Designing a minibinder against a phage tail assembly chaperone

A tryptophan is the only aromatic residue in the binding site of our target, a phage tail assembly chaperone from Alcaligenaceae. It belongs to a mostly helical surface that mixes leucines and valines with polar and charged residues, including two aspartates.

Target sequence: MSKKTEEKVFSLDAPTTFSAVVDIPRPGKDPAPLHLLFRHLTGEQLNAWLAGSKEAKSDAEWLAVIVENWEGVSAEFSVDALAKLVNNYHAPAVTSIVDKFLAELTEVRRGN

The binder has 84 residues and meets this surface with two helices.

Starting binder sequence: NPDAGLSPEERVEREKHRRAAIVIAILLEQVLEYVRRHPGAKISQMEPPEQSLLSVLVQFVEEDRERNRETHEEVMAIVREYSD

Structure prediction before any mutation:
Amino acid sequence: MSKKTEEKVFSLDAPTTFSAVVDIPRPGKDPAPLHLLFRHLTGEQLNAWLAGSKEAKSDAEWLAVIVENWEGVSAEFSVDALAKLVNNYHAPAVTSIVDKFLAELTEVRRGN
Amino acid sequence: NPDAGLSPEERVEREKHRRAAIVIAILLEQVLEYVRRHPGAKISQMEPPEQSLLSVLVQFVEEDRERNRETHEEVMAIVREYSD
């Protein structure tokens, strides 16, 4: 089977997802790593998502916009499982997830 | 009064304000880090992602000045200092 010769082009469409590790604070213990697959948002989508925090029905539903999946968690990824995470780890977990998402999305070339 | 005394509608409203506070704190940290790394920069020199984050931050602190008074003052001081 012959292989097509492909020109290497810079795609204007960003990858749809990216992985990151979020250190989730815990009372009385060192933070635990949470392995997330984040959805990529364009600048317009990011603005809409941040502004939309006021209209979201819950923290879990808001986070589900930017989190597509996770690995190494005791439950399969779902909005209900995210709600359990938020209920057990509270605002610090939400903050840590959002902070990592923004740092990775907006400073991808920040270096090592 | 503890959260146990809130109606469902009041709890939703409280969650909205809590999310807004989280968004404000995170965005302010990102903007301050940018400013620290680029002393003397102006808003017109910011890359589009950073300009977008600042714009959202301003929207949030302007929409509820009383709840966010200290942060509103800080954000507006940054905007004034970094305007052309």

At the start, binder helix 1 lies across the tryptophan, target Trp62, and reaches both aspartates, Asp59 and Asp99. Binder helix 2 runs alongside target Asn47, Leu50, Ala51 and Lys54. All structures and outcomes here are computed predictions, not measurements. Each mutant is made from, and compared with, the best design so far, which we call the parent.

1. R37E appears inconsequential for predicted binding. Binder Arg37, on helix 1, only grazes target Arg110, and the glutamate that replaces it finds no lasting partner. Binder Leu27 also loses its contact with target Leu50. Reversing a charge is a drastic chemical change, so its lack of effect suggests that position 37 contributes little in this parent, which we keep.

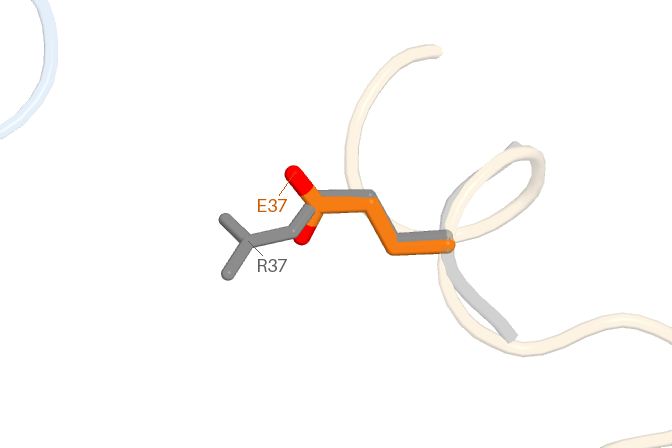
R37E, with the parent laid onto the mutant's pose, the old side chain in gray and the new in orange; target residues, blue in other close-ups, are too distant to be drawn. Each close-up shows one of several predicted models, with close polar atoms joined by dashes; the text counts only contacts that most of the models share.

2. If E50I is engineered into this binder, the target is predicted to find it a tighter partner. On helix 2, binder Glu50 brushes target Thr106, whereas Ile50 brushes target Val108. The contact between binder Leu27 and target Leu50 is again lost. A nonpolar side chain may suit this edge of the site better than a carboxylate, but such faint contacts do not really explain the gain. This mutant becomes the parent.

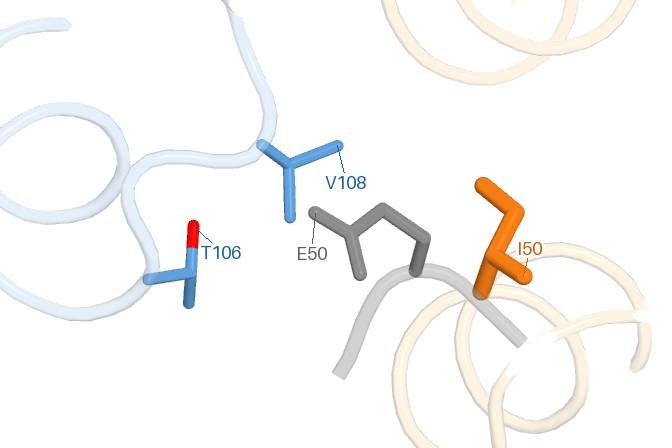
E50I, shown with target Thr106 and Val108.

3. Our calculations indicate that E15D is neutral toward complex formation. Binder Glu15, on helix 1, holds its negative charge near that of target Asp59. The shorter aspartate makes only marginal contact there, while binder Glu29 now sits near another like charge, target Asp99. One repulsion may have been traded for another, or neither may matter much. Glu15 stays.

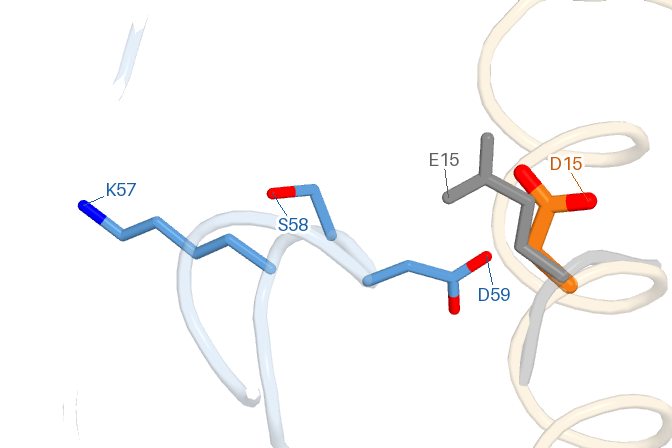
E15D beside target Lys57, Ser58 and Asp59.

4. R19I together with Q30I, both on helix 1, appears detrimental to predicted binding. In the parent, binder Arg19 donates hydrogen bonds to the backbone of target Ser53 and Ala56, forms a salt bridge with Asp59, and rests against Ala56, Ser58, Asp59 and Trp62. Ile19 lies against target Ser53, Asp59 and Trp62 but can make none of those polar bonds. Binder position 30 exchanges target Val108 for Leu102. New contacts elsewhere, from binder Glu15 to target Ser58 and from binder Arg37 to the backbone of target Arg109, do not rescue the mutant. The lost arginine is the likely cause, although this pair cannot separate the two effects. Neither mutation is kept.

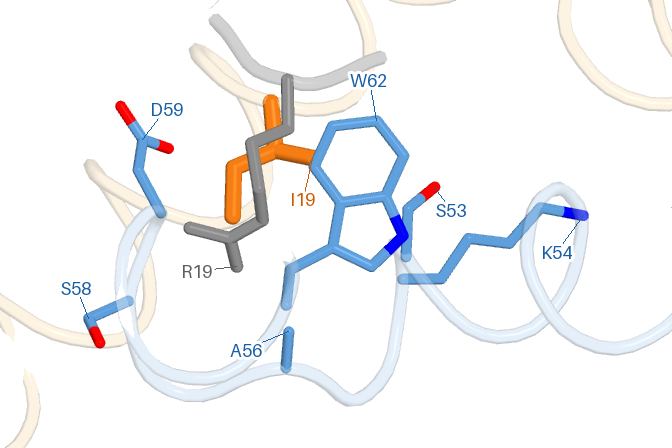
R19I among target Ser53, Lys54, Ala56, Ser58, Asp59 and Trp62.

5. With R19Q alone, the target is expected to find the binder a looser partner. Binder Gln19 contacts target Ser53 and hydrogen bonds to Asp59, but the salt bridge and the bonds to the target backbone are gone. We infer that polarity is not enough here. Arginine offers length, positive charge and several hydrogen bond donors in one side chain, so it can engage a carboxylate and backbone carbonyls at once. The parent keeps Arg19.

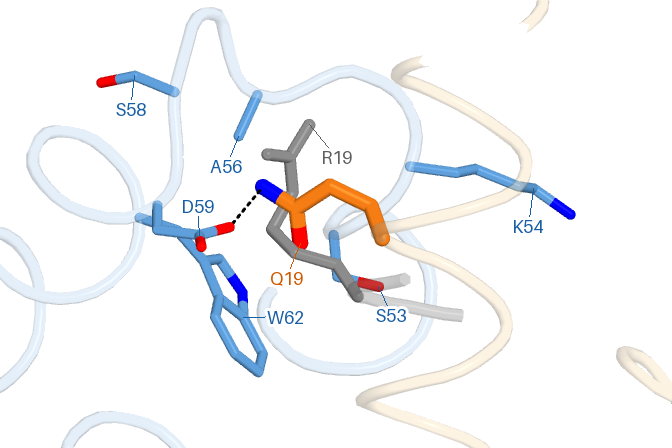
R19Q among target Ser53, Lys54, Ala56, Ser58, Asp59 and Trp62.

6. Our calculations indicate that E29K combined with S52G favors complex formation. Binder Glu29, on helix 1, has no stable contact in the parent, whereas Lys29 forms a salt bridge with target Asp99. On helix 2, serine and glycine at position 52 both just skim target Asn47. The new charge pair is the more obvious explanation, but neither mutation is tested alone, so the credit belongs to the combination. Both pass into the new parent.

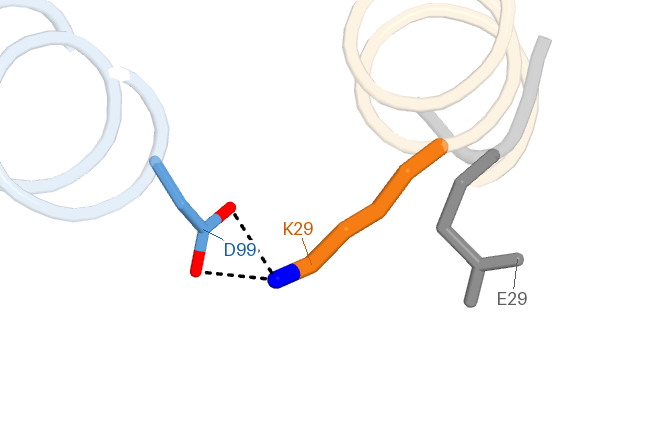
E29K, shown with target Asp99.

7. P2N appears to make no difference to predicted binding. Position 2 lies in a loop at the binder's amino terminus, where neither proline nor asparagine holds a contact with the target. Any added backbone freedom is presumably too remote from the interface to count. The parent is unchanged.

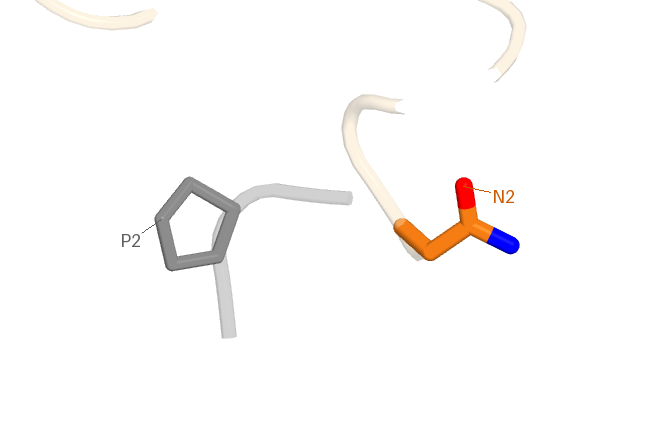
P2N, with the parent laid onto the mutant's pose and no target residue near enough to draw.

8. If A20S is built into the binder, the target is predicted to find it much the same partner. Binder Ala20, on helix 1, makes only glancing contact with target Lys54, and so does serine. The added hydroxyl seems to gain nothing, even though it sits next to the heavily engaged binder Arg19. Ala20 is retained.

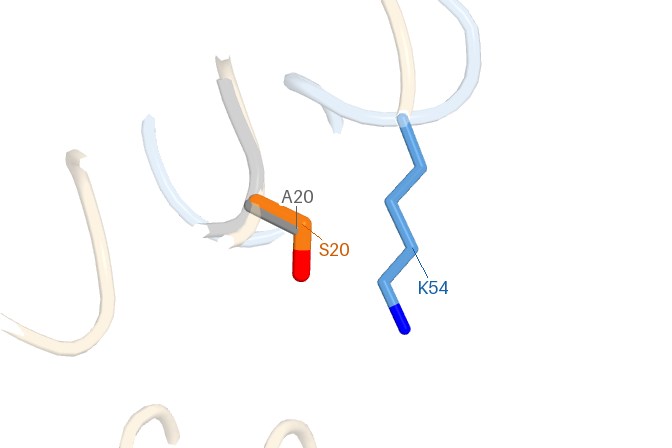
A20S beside target Lys54.

9. By our calculations, E15L with L53T disfavors complex formation. On helix 1, Leu15 removes the like charge near target Asp59 but hardly contacts that residue. On helix 2, binder Leu53 rests against target Leu46, and the smaller, more polar threonine gives this up for a faint touch on Asn47. Binder Ile22 gains target Val98, but binder Lys29 loses its salt bridge to Asp99, and binder Arg19 and Val56 lose target Ser58 and Leu50, respectively. Poorer hydrophobic packing along helix 2 is a plausible cause, though we cannot assign the loss to either mutation. Both are dropped.

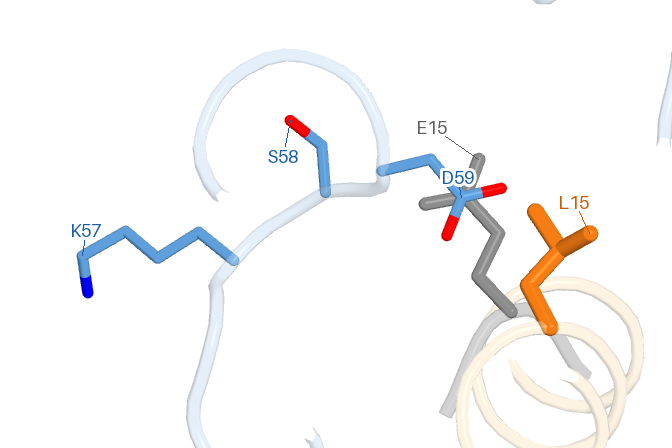
E15L beside target Lys57, Ser58 and Asp59.

10. P49I appears beneficial to predicted binding. In this parent, binder Pro49 on helix 2 has no persistent contact with the target. Ile49 reaches both target Leu46 and Thr106, linking two stretches of the site that are far apart in sequence. Its larger, branched hydrocarbon side chain probably buries surface that proline leaves uncovered. The mutation is carried forward.

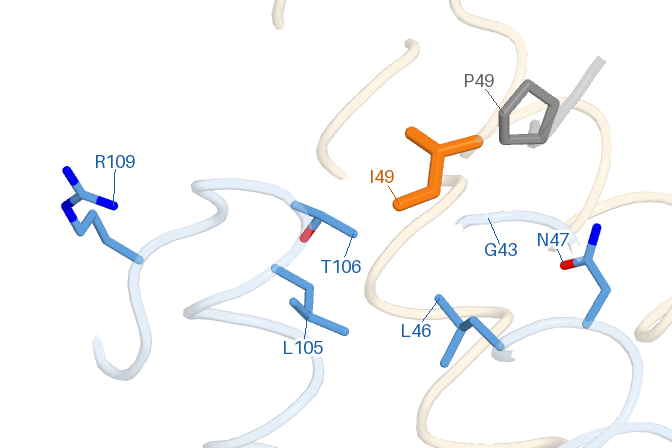
P49I among target Gly43, Leu46, Asn47, Leu105, Thr106 and Arg109.

11. If I49S is now introduced, the target is expected to find the binder a looser partner. Binder Ser49 keeps neither of the isoleucine's contacts with target Leu46 and Thr106. Elsewhere, binder Arg19 shifts some of its packing from target Ser53 to Ala56. This mutant is a useful control: if merely removing proline were enough, serine should serve as well as isoleucine. Nonpolar bulk therefore seems to be what counts, and Ile49 stays.

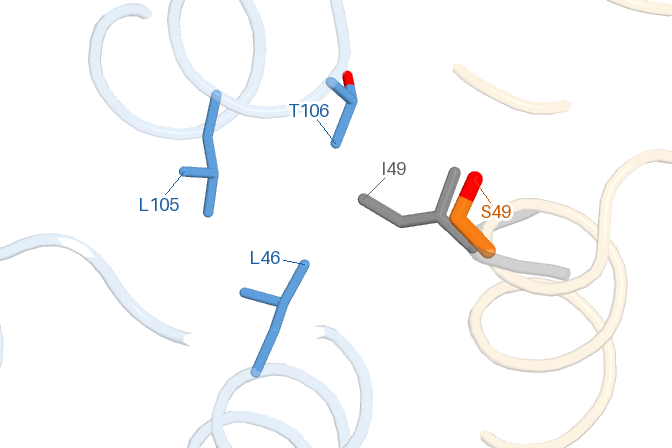
I49S, shown with target Leu46, Leu105 and Thr106.

12. Our calculations indicate that I26L favors complex formation. At this helix 1 position, both isomers lie against target Thr95, Val98 and Asp99. The only new feature elsewhere brings binder Glu33 near the like charge of target Glu107, so the contacts do not account for the improvement. Leucine branches farther from the backbone and generally suits a helix better than isoleucine, and either property might improve the fit. This mutant becomes the parent.

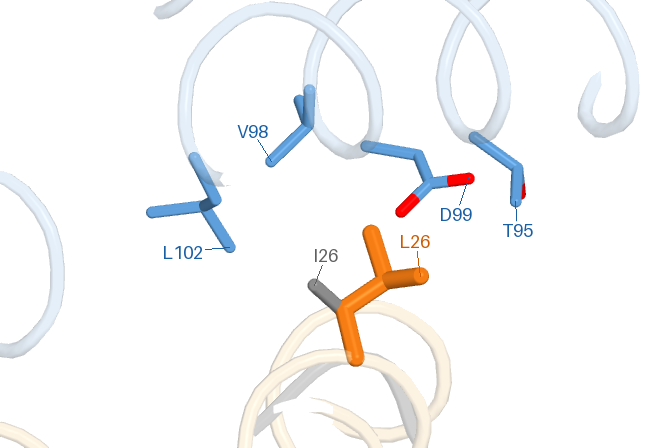
I26L among target Thr95, Val98, Asp99 and Leu102.

13. R19Y appears severely detrimental to predicted binding. The mutant cannot be placed reliably on the target, so we have no tyrosine contacts to describe. We do know what binder Arg19 supplies in the parent: hydrogen bonds to the backbone of target Ser53 and Ala56, a salt bridge with Asp59 and contact with Trp62. A rigid, neutral ring presumably cannot reproduce that arrangement, however attractive an aromatic neighbor for tryptophan may sound. Arg19 remains.

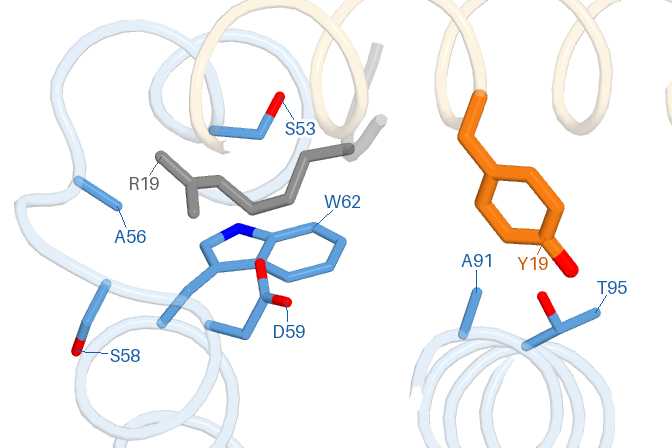
R19Y laid onto the parent's pose, with target Ser53, Ala56, Ser58, Asp59, Trp62, Ala91 and Thr95.

14. With L27M in place, the target is predicted to find the binder an essentially unchanged partner. On helix 1, leucine and methionine both lean on target Leu50. Binder Glu15 and Val56 pick up target Ser58 and Ala51, respectively, while binder Leu53 loses target Leu46 and binder Glu33 is no longer close to target Glu107. Either hydrophobic side chain seems adequate for covering this spot. The parent keeps Leu27.

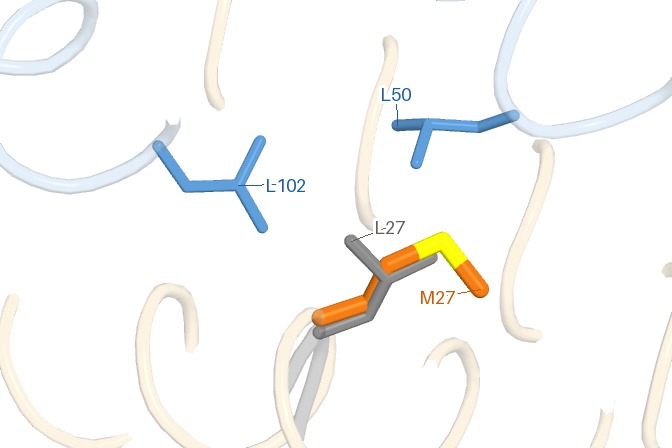
L27M beside target Leu50 and Leu102.

15. Our calculations indicate that R19Y paired with I49Y strongly disfavors complex formation. The mutant gives up both the network of binder Arg19 around target Asp59 and the isoleucine that now nestles against target Leu46, Leu105 and Thr106. No trustworthy arrangement of the complex emerges. Because R19Y alone already causes a large loss, we cannot tell whether position 49 would accept tyrosine. Neither mutation is carried forward.

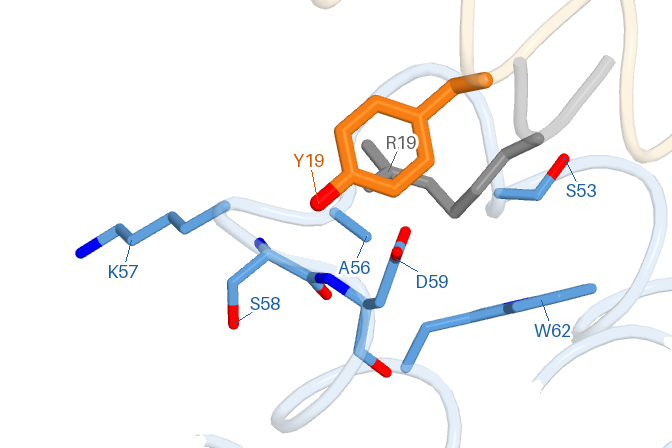
R19Y among target Ser53, Ala56, Lys57, Ser58, Asp59 and Trp62.

16. R18L appears inconsequential for predicted binding. Binder Arg18, on helix 1, forms a salt bridge with target Asp59 and touches Ala91, and leucine maintains neither interaction. Compare binder Arg19, which pairs with the same aspartate but tolerates none of the replacements tried. A second salt bridge to that carboxylate may add little, and only Arg19 also bonds to the target backbone. The parent stands.

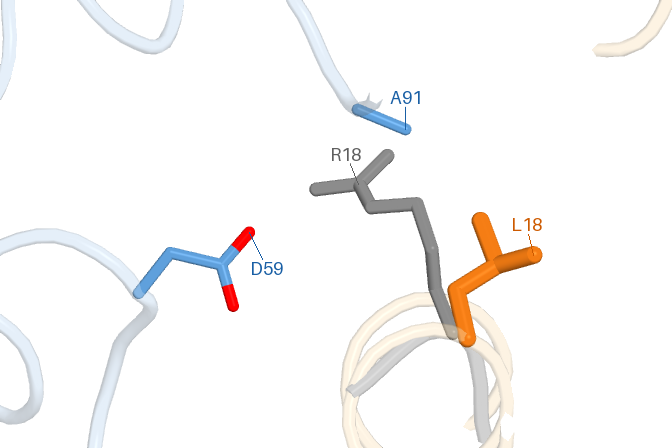
R18L, shown with target Asp59 and Ala91.

17. If F60T is engineered into the binder, the target is expected to hold it about as tightly as before. Binder Phe60, on helix 2, covers target Ala51 and Lys54, whereas threonine makes no lasting contact, and the salt bridge from binder Glu63 to target Lys54 also disappears. In return, binder Gln30 gains target Val108, binder Val56 gains target Ala51, and binder Glu33 is no longer near target Glu107. These shifts may cancel, or the ring may contribute less than its size suggests. Phe60 is retained.

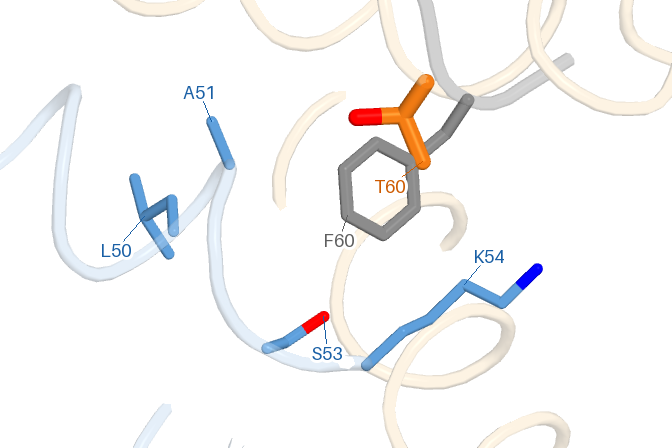
F60T among target Leu50, Ala51, Ser53 and Lys54.

The best design overall is mutant 12, which carries I26L, E29K, P49I, E50I and S52G. It is predicted to bind far better than the starting design, and its interface is modelled with confidence.

Final binder sequence: NPDAGLSPEERVEREKHRRAAIVIALLLKQVLEYVRRHPGAKISQMEPIIQGLLSVLVQFVEEDRERNRETHEEVMAIVREYSD

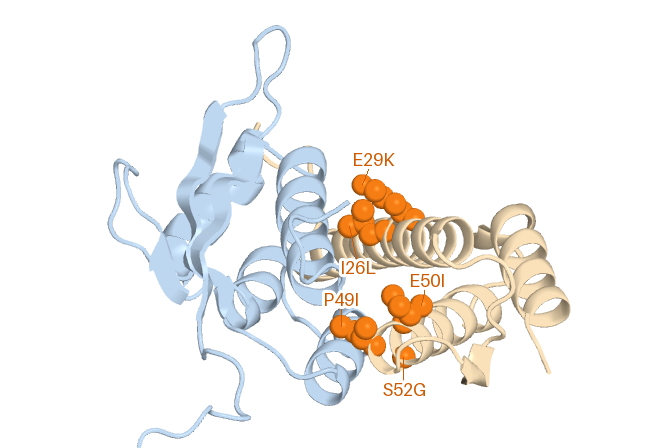
The whole final complex, with the target in pale blue, the binder in pale orange and the side chains that differ from the start as orange spheres.

What does this target want from a binder? Above all, the predictions favor arginine at binder position 19, where it lies against target Trp62, pairs with Asp59 and bonds to the backbone of Ser53 and Ala56. Farther along helix 1, they prefer leucine to isoleucine at position 26, facing target Thr95, Val98 and Asp99, and accept leucine or methionine at 27, facing target Leu50. They also favor lysine at 29, opposite target Asp99, although it is tested only together with glycine at 52.

On helix 2, the predictions favor nonpolar side chains: isoleucine at 49 against target Leu46, Leu105 and Thr106, isoleucine over glutamate at 50, and possibly leucine at 53. Binder positions 2, 18, 20, 37 and 60 each tolerate the one replacement tried, and position 15 tolerates aspartate. The changes to avoid, on these predictions, are replacing binder Arg19, especially with tyrosine, putting serine or proline at 49, and combining E15L with L53T.